Minibinder mutations against a MazG-like protein

The target was a MazG-like nucleotide pyrophosphohydrolase family protein from Natranaerovirga.

Target sequence: MSFFEEELDITKKIKVIEKLKSSMLSQIAYLYSNMAEEDSNTDETYLDILSDVLILTYLLSNKLGAANEALDIKVINKLKVEMLNNNEWQKEMSELQRHLLKSRNLHKG

Starting minibinder sequence: MSSKKILKALFKAVSDILQELVDAFSDPDGPDAERIEELMEELEEAEDKIYKVAKEAAGDEEEDEEEEEEVEIALLILMIMKAVISILRLPIQ

In silico complex, binder last:
């Protein structure tokens, strides 16, 4: 990845952000297209698509000025708030929060 | 028409709307903001329809095991789409 120049850097940054948004939309469209079909290999396909969306989310977050750790912390805090609101996804959100906190501990260790 | 067939038709409609959004953002003359807003409204309407159909099908879950799995997946995916729509409405720096 080369460094960006002054005005060219700003133009390329905006273009990259729009490309990341477009790529994310394409993955979600692909997800819905797979759900519309009768293909039985949906579990692995869903994981591929969701992992791509996750990657694109972090890349987009970085281009918008937030570091990966800042996004992780934000997700962890939102999960905490959602669990207090008696959300019907409380078990799944608790498991996700524990997973994210465990991953941070491994990074520090 | 069964809930499974209705949901699959709605999934196709959402896929088509999302592909049109991809095209609108990739326009060489720059994003067409009016078109994008129109498509976002269509997307929200389609997602509302999916939610209603999936919720009704879940209440009548003895129809088909495959239909029940499709309903559960559709409900989970709707959470992702709400986040995507929120991201798309954020202004770009």

All structures and outcomes described here were computed, and none was measured in an experiment.

1. The first mutant carried Ile92→Ser in the binder's C-terminal loop, where the isoleucine lay against target Ile17 and Lys21. Predicted binding was essentially unchanged, and the starting sequence remained the working design. Ser92 gave up that packing and hydrogen-bonded to target Glu18, so the polar contact may have roughly compensated for the nonpolar ones.

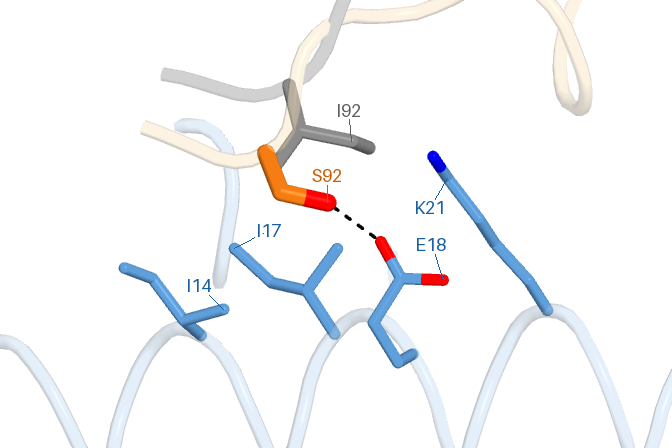
Ile92→Ser, with the old side chain in gray, the new one in orange, and target Ile14, Ile17, Glu18 and Lys21 in blue. These views use one predicted model apiece and draw its polar contacts as dashes; the description keeps to bonds found in a majority of the models.

2. Leu88→Glu put a charge on binder helix 3, in place of a leucine that touched target Leu25. The mutant came out ahead in the prediction and became the working design. Glu88 formed a salt bridge with target Lys21, and the binder shifted. Its Leu21 reached target Leu25 and its Glu70 reached target Met35 and Tyr46, while its Ile73 and Ile77 left Met35. Both the charge pairing and the new seating could have contributed.

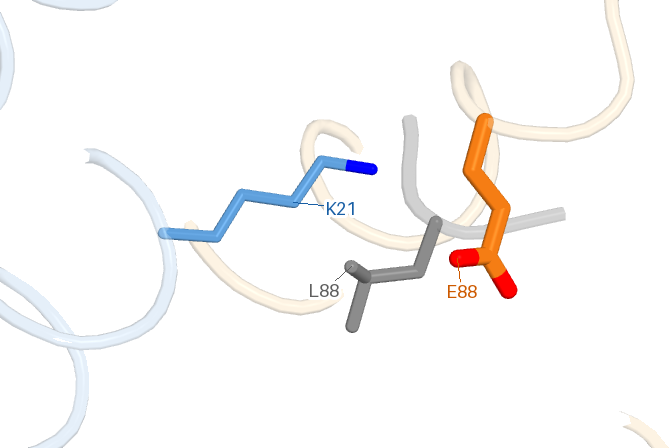
Leu88→Glu beside target Lys21, with the old binder laid onto the new pose.

3. Ile77→Tyr enlarged a helix 3 side chain that contacted target Ile28 and Ile49. The mutation was predicted to be harmful and was dropped. Tyr77 lay against target Leu31, Tyr32 and Met35, with a backbone hydrogen bond to Tyr32, but binder Leu21 and Glu70 lost their recently gained contacts. Accommodating the ring probably cost more than its packing returned.

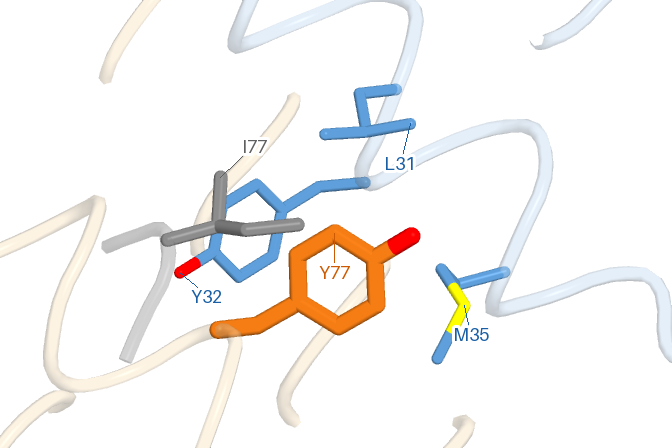
Ile77→Tyr with target Leu31, Tyr32 and Met35, the old binder superimposed on the new pose.

4. This mutant combined Phe11→Leu, Leu75→Val and Ile85→Gln. On helix 1, Phe11 had touched target Tyr32, Met35 and Ala36. On helix 3, Leu75 had made a backbone hydrogen bond with target Tyr32, and Ile85 had met target Leu25. A large predicted loss followed, and the working design stood. The mutant could not be placed reliably on the target. Trimming nonpolar surface from both helices was a plausible cause, though no single mutation could be blamed.

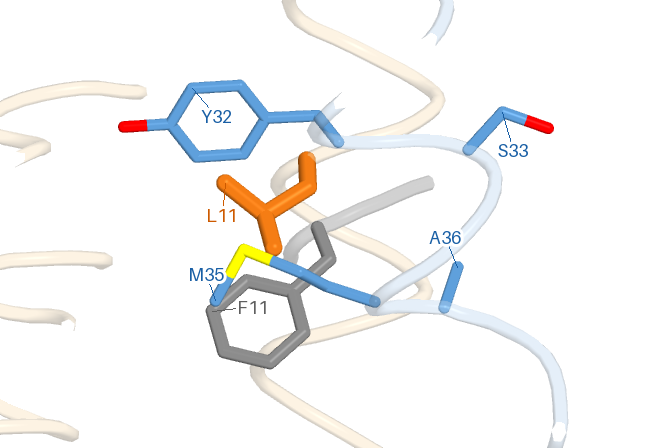
Phe11→Leu near target Tyr32, Ser33, Met35 and Ala36, with the mutant laid onto the earlier pose.

5. Glu70→Met replaced a helix 3 residue that rested on target Met35 and hydrogen-bonded to target Asn41 and Tyr46. Predicted binding was reduced, so the glutamate stayed. Met70 still touched Met35 but made neither hydrogen bond, and binder Leu21 left target Leu25. In this pose, the carboxylate seemed to offer something that a nonpolar chain of similar length could not.

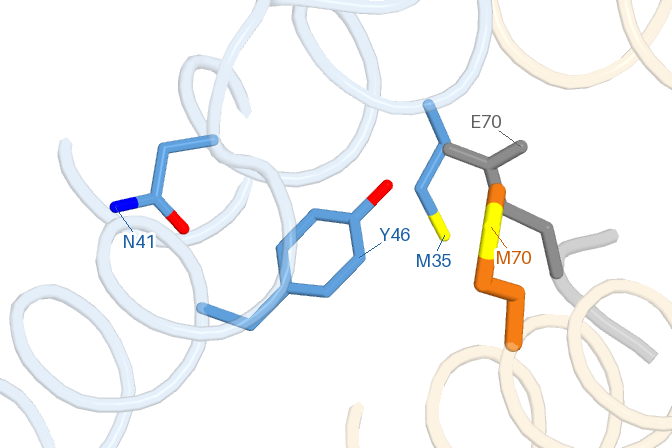
Glu70→Met with target Met35, Asn41 and Tyr46.

6. Phe11→Leu was next made alone, removing the ring that lay against target Tyr32, Met35 and Ala36. It came out behind in the prediction and was not kept. Leu11 reached the same residues, but binder Leu21 lost target Leu25 and binder Glu70 lost its hydrogen bond to target Tyr46. The broader aromatic side chain probably filled this patch better and helped seat the rest of the binder.

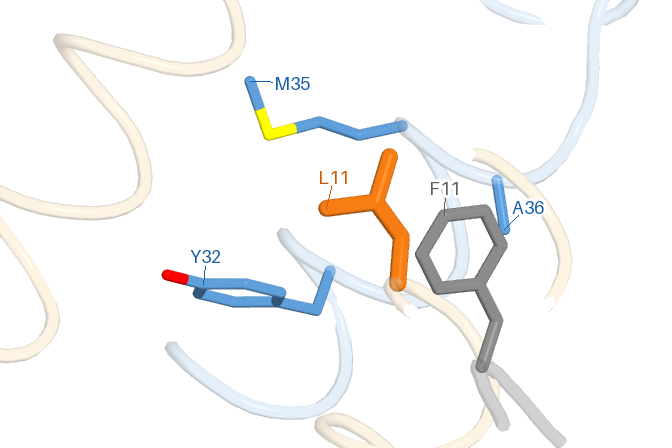
Phe11→Leu with target Tyr32, Met35 and Ala36.

7. Phe11→Gln, Ala74→Gln and Ile92→Leu were made together. Binder Phe11 and Ala74 had both packed against target Tyr32 and Met35, whereas Ile92 by then had no consistent partner. The set was predicted to be severely damaging and was discarded. No dependable bound arrangement emerged. Placing two polar amides at a largely hydrophobic patch, one where only a methyl group had been, may have disrupted it, but the individual effects were not separated.

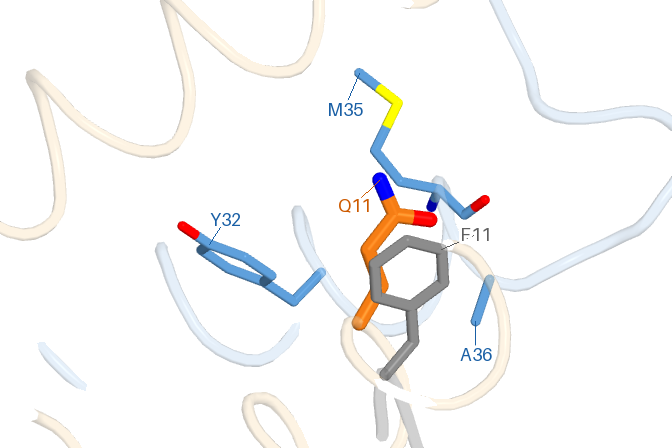
Phe11→Gln with target Tyr32, Met35 and Ala36.

8. Leu18→Ile, Ile50→Trp and Leu75→Phe altered one position in each binder helix. Leu18 had contacted target Ile28 and Ala29, Ile50 had only grazed target Tyr32, and Leu75 had a backbone hydrogen bond with that tyrosine. Predicted binding was greatly reduced, and none of the mutations was retained. The binder's position became too uncertain to assign contacts. Two larger rings and a newly β-branched side chain might have crowded the helical bundle.

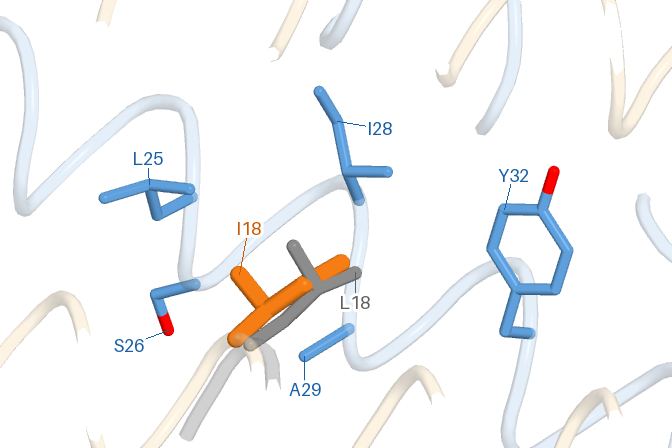
Leu18→Ile near target Leu25, Ile28, Ala29 and Tyr32, with the mutant superimposed on the earlier pose.

9. The next mutant carried Gln19→Ser, Met81→Gln and Glu88→Tyr. Gln19 had brushed target Ala29, Met81 had covered target Met24, Leu25 and Ile28, and Glu88 had paired with target Lys21. The result was a predicted loss, leaving the working design as it was. In a shifted pose, Ser19 remained marginal, Gln81 hydrogen-bonded to target Tyr32, and Tyr88 hardly reached Lys21. The missing salt bridge, the missing methionine packing or both could have been responsible.

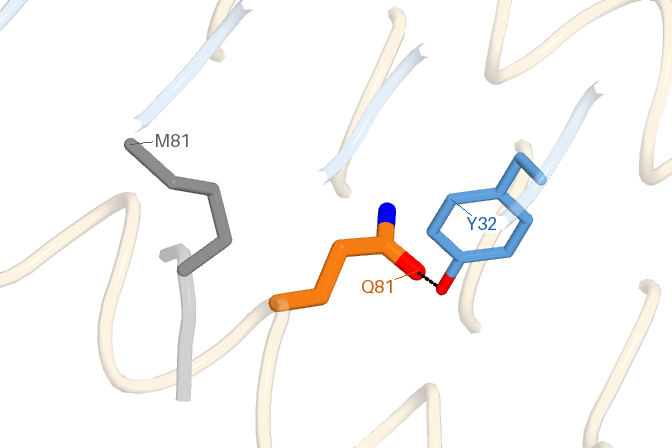
Met81→Gln beside target Tyr32, with the old binder laid onto the new pose.

10. Lys8→Trp changed a helix 1 residue that touched target Ala36 and hydrogen-bonded to the backbone of target Glu37. It was predicted to be harmful and was set aside. Trp8 packed against target Ala36 and Glu38 without that hydrogen bond, and binder Leu21 and Glu70 also lost contacts. A flexible, positive side chain likely suited this acidic target loop better than a bulky neutral ring.

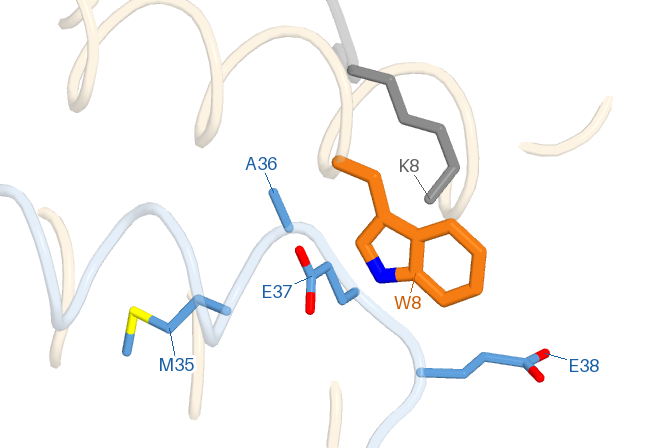
Lys8→Trp with target Met35, Ala36, Glu37 and Glu38.

11. Val22→Ala shortened a helix 1 side chain that sat against target Leu25 and Ser26. Predicted binding was improved, and the mutant became the working design. Ala22 kept both contacts and added packing and a backbone hydrogen bond with target Ser22. Along the same helix, binder Ser15 gained packing with target Ala29, binder Leu18 met target Tyr32, and binder Gln19 hydrogen-bonded to target Ser26. The smaller residue probably let the helices settle closer together, outweighing the contacts lost by binder Glu70 and Ala74.

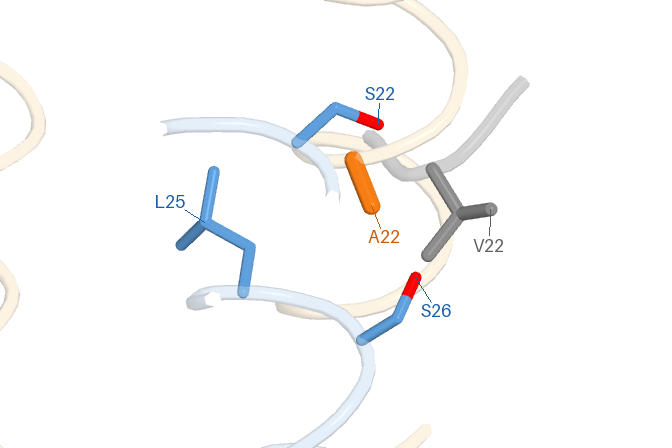
Val22→Ala with target Ser22, Leu25 and Ser26.

12. Ile77→Leu moved the branch point of a side chain that now touched only target Ile28. The mutation was predicted to be tolerated, with no clear gain, and was not adopted. Leu77 contacted target Leu31 and Tyr32 instead, while binder Glu70 left target Met35 and binder Leu78 left Tyr32. This looked like an even exchange of packing.

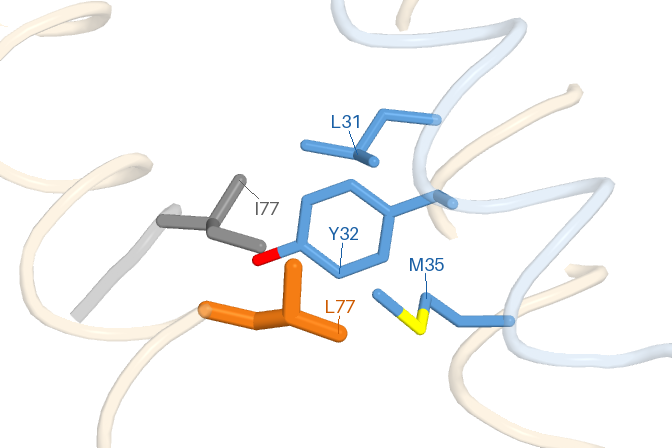
Ile77→Leu with target Leu31, Tyr32 and Met35, the old binder overlaid on the new pose.

13. Phe11→Leu, Phe25→Lys and Glu70→His came together. Phe11 had covered target Tyr32, Met35 and Ala36, Phe25 had lain across target Lys21, Ser22 and Leu25, and Glu70 had touched target Met35. The mutant came out far behind in the prediction and was rejected. The pose moved, Leu11 lost Ala36, and His70 scarcely met Met35. Lys25 formed a salt bridge with target Glu18 but also sat near the positive charge of target Lys21. That repulsion may have added to the cost of Phe11→Leu, which had already been unfavorable alone.

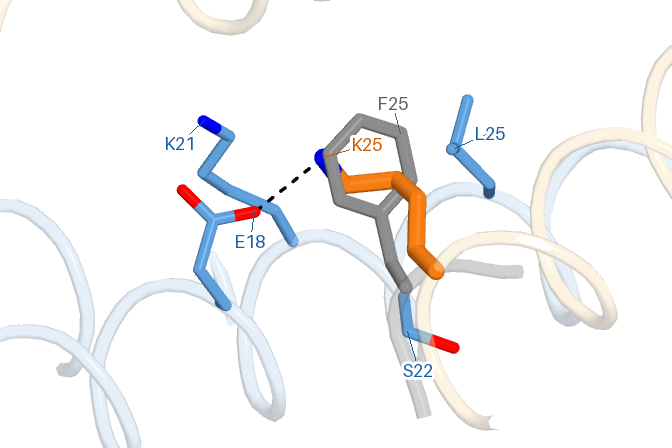
Phe25→Lys with target Glu18, Lys21, Ser22 and Leu25.

14. Val84→Asp introduced an acid where helix 3 met target Met24. It was predicted to be very damaging, and the valine was retained. Asp84 found no stable partner, binder Met81 left Met24, binder Ile87 left target Lys21, and binder Gln19 lost its hydrogen bond to target Ser26. The likely reason was the cost of stripping water from a carboxylate against a nonpolar surface.

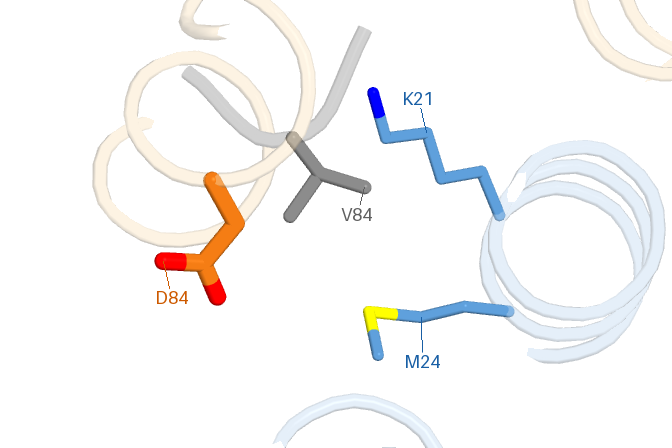
Val84→Asp with target Lys21 and Met24.

15. This mutant combined Lys8→Arg, Val14→Thr and Ile77→Leu. Lys8 had touched target Ala36 and hydrogen-bonded to the backbone of target Met35, Val14 had met target Tyr32, and Ile77 had met target Ile28. The combination gave a predicted gain and became the working design. Arg8 formed salt bridges with target Glu38 and Asp39, Thr14 stayed on Tyr32, and Leu77 packed against target Leu31, Tyr32 and Met35, with a backbone hydrogen bond to Tyr32. The pose shifted, bringing binder Ile73, Met81 and Val84 onto target Met35, Tyr32 and Ile28, respectively, and taking binder Glu70 off Met35. Since Ile77→Leu alone had been neutral, the arginine's charge pairing was a plausible explanation, although the mutations may have acted jointly.

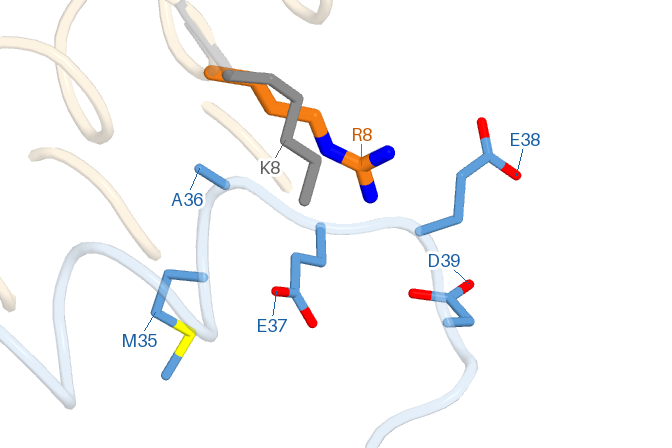
Lys8→Arg with target Met35, Ala36, Glu37, Glu38 and Asp39.

16. Ile92→Ala trimmed the binder loop residue, which in the current pose touched target Ile14 and Ile17. The mutation was predicted to be harmless but brought no advantage, so it was not carried forward. Ala92 reached the same residues. As with the earlier serine, the result suggested that little depended on a large side chain here.

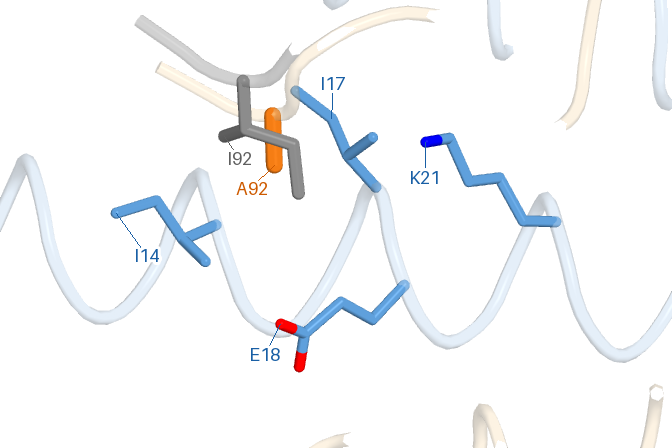
Ile92→Ala with target Ile14, Ile17, Glu18 and Lys21.

17. Lys12→Arg changed a helix 1 residue that only skimmed target Ala36. Predicted binding stayed about level, and the working design kept its lysine. Arg12 packed against Ala36, hydrogen-bonded to its backbone and formed a salt bridge with target Glu37. These added contacts did not explain the flat result.

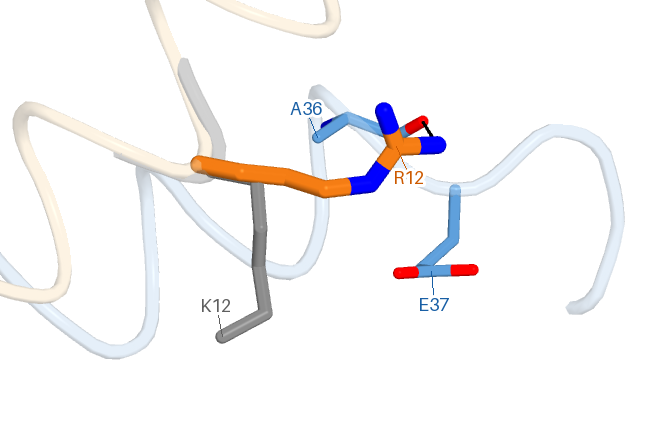
Lys12→Arg with target Ala36 and Glu37.

18. Lys4→Ala, Ser15→Ala and Ala46→Val were made together. Binder Lys4 and Ala46 had no lasting contact with the target, while Ser15 touched target Ala29, Tyr32 and Ser33 and hydrogen-bonded to the backbone of Ala29. Predicted binding was effectively unchanged, and the mutations were not adopted. Ala15 preserved the packing without the hydrogen bond, and binder Arg8 lost its salt bridge to target Glu38. Neither interaction appeared essential, though opposing effects could have cancelled.

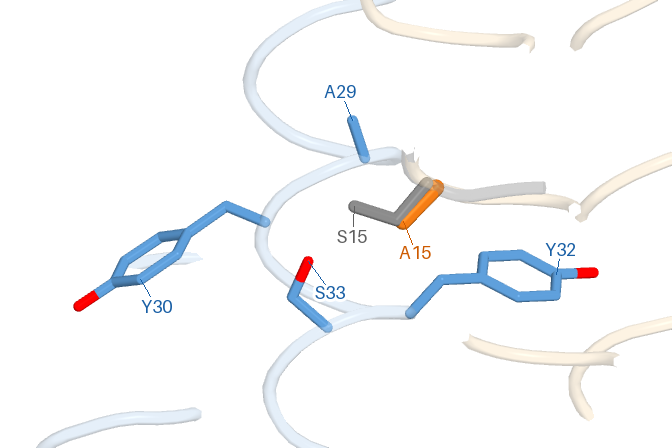
Ser15→Ala with target Ala29, Tyr30, Tyr32 and Ser33.

The best design was mutant 15, which carried Lys8→Arg, Val14→Thr, Val22→Ala, Ile77→Leu and Leu88→Glu. It came out far ahead of the starting binder in the prediction, and its interface was modelled with confidence.

Final sequence: MSSKKILRALFKATSDILQELADAFSDPDGPDAERIEELMEELEEAEDKIYKVAKEAAGDEEEDEEEEEEVEIALLLLMIMKAVISIERLPIQ

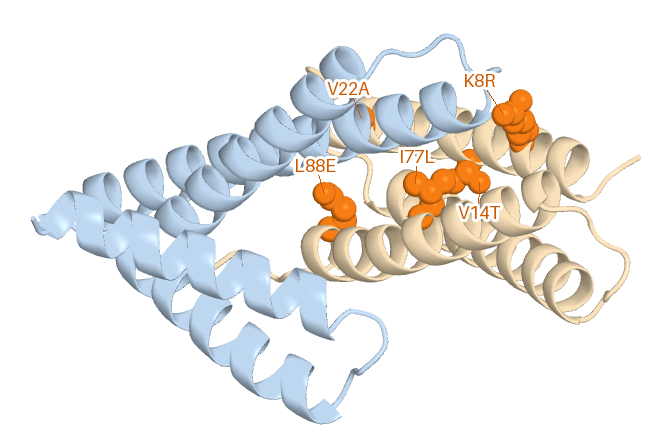
The final complex, with the target in pale blue, the binder in pale orange and the side chains that differ from the start as orange spheres.

Overall, the predictions favored a binder whose helices 1 and 3 covered the hydrophobic strip of target Leu25, Ile28, Leu31, Tyr32 and Met35. Binder Phe11, Leu18, Leu21, Phe25, Ile73, Leu77, Ile80, Met81 and Val84 supplied most of that cover. Single mutations supported phenylalanine over leucine at binder position 11, alanine over valine at 22, leucine or isoleucine over tyrosine at 77, and valine over aspartate at 84. Support for keeping Leu18, Phe25 and Met81 came only from their contacts and from combined mutants.

At the ends of the strip, the predictions favored a positive side chain at binder position 8, facing target Glu38 and Asp39, and glutamate at binder position 88, beside target Lys21. In the final pose, that glutamate met the lysine through packing and a backbone hydrogen bond instead of a salt bridge. Binder positions 12, 15 and 92 accepted the substitutions tried. The changes to avoid were charge on the hydrophobic strip, bulky rings at binder positions 8 and 77, and, as far as the combined mutants showed, replacing large nonpolar interface residues with polar ones.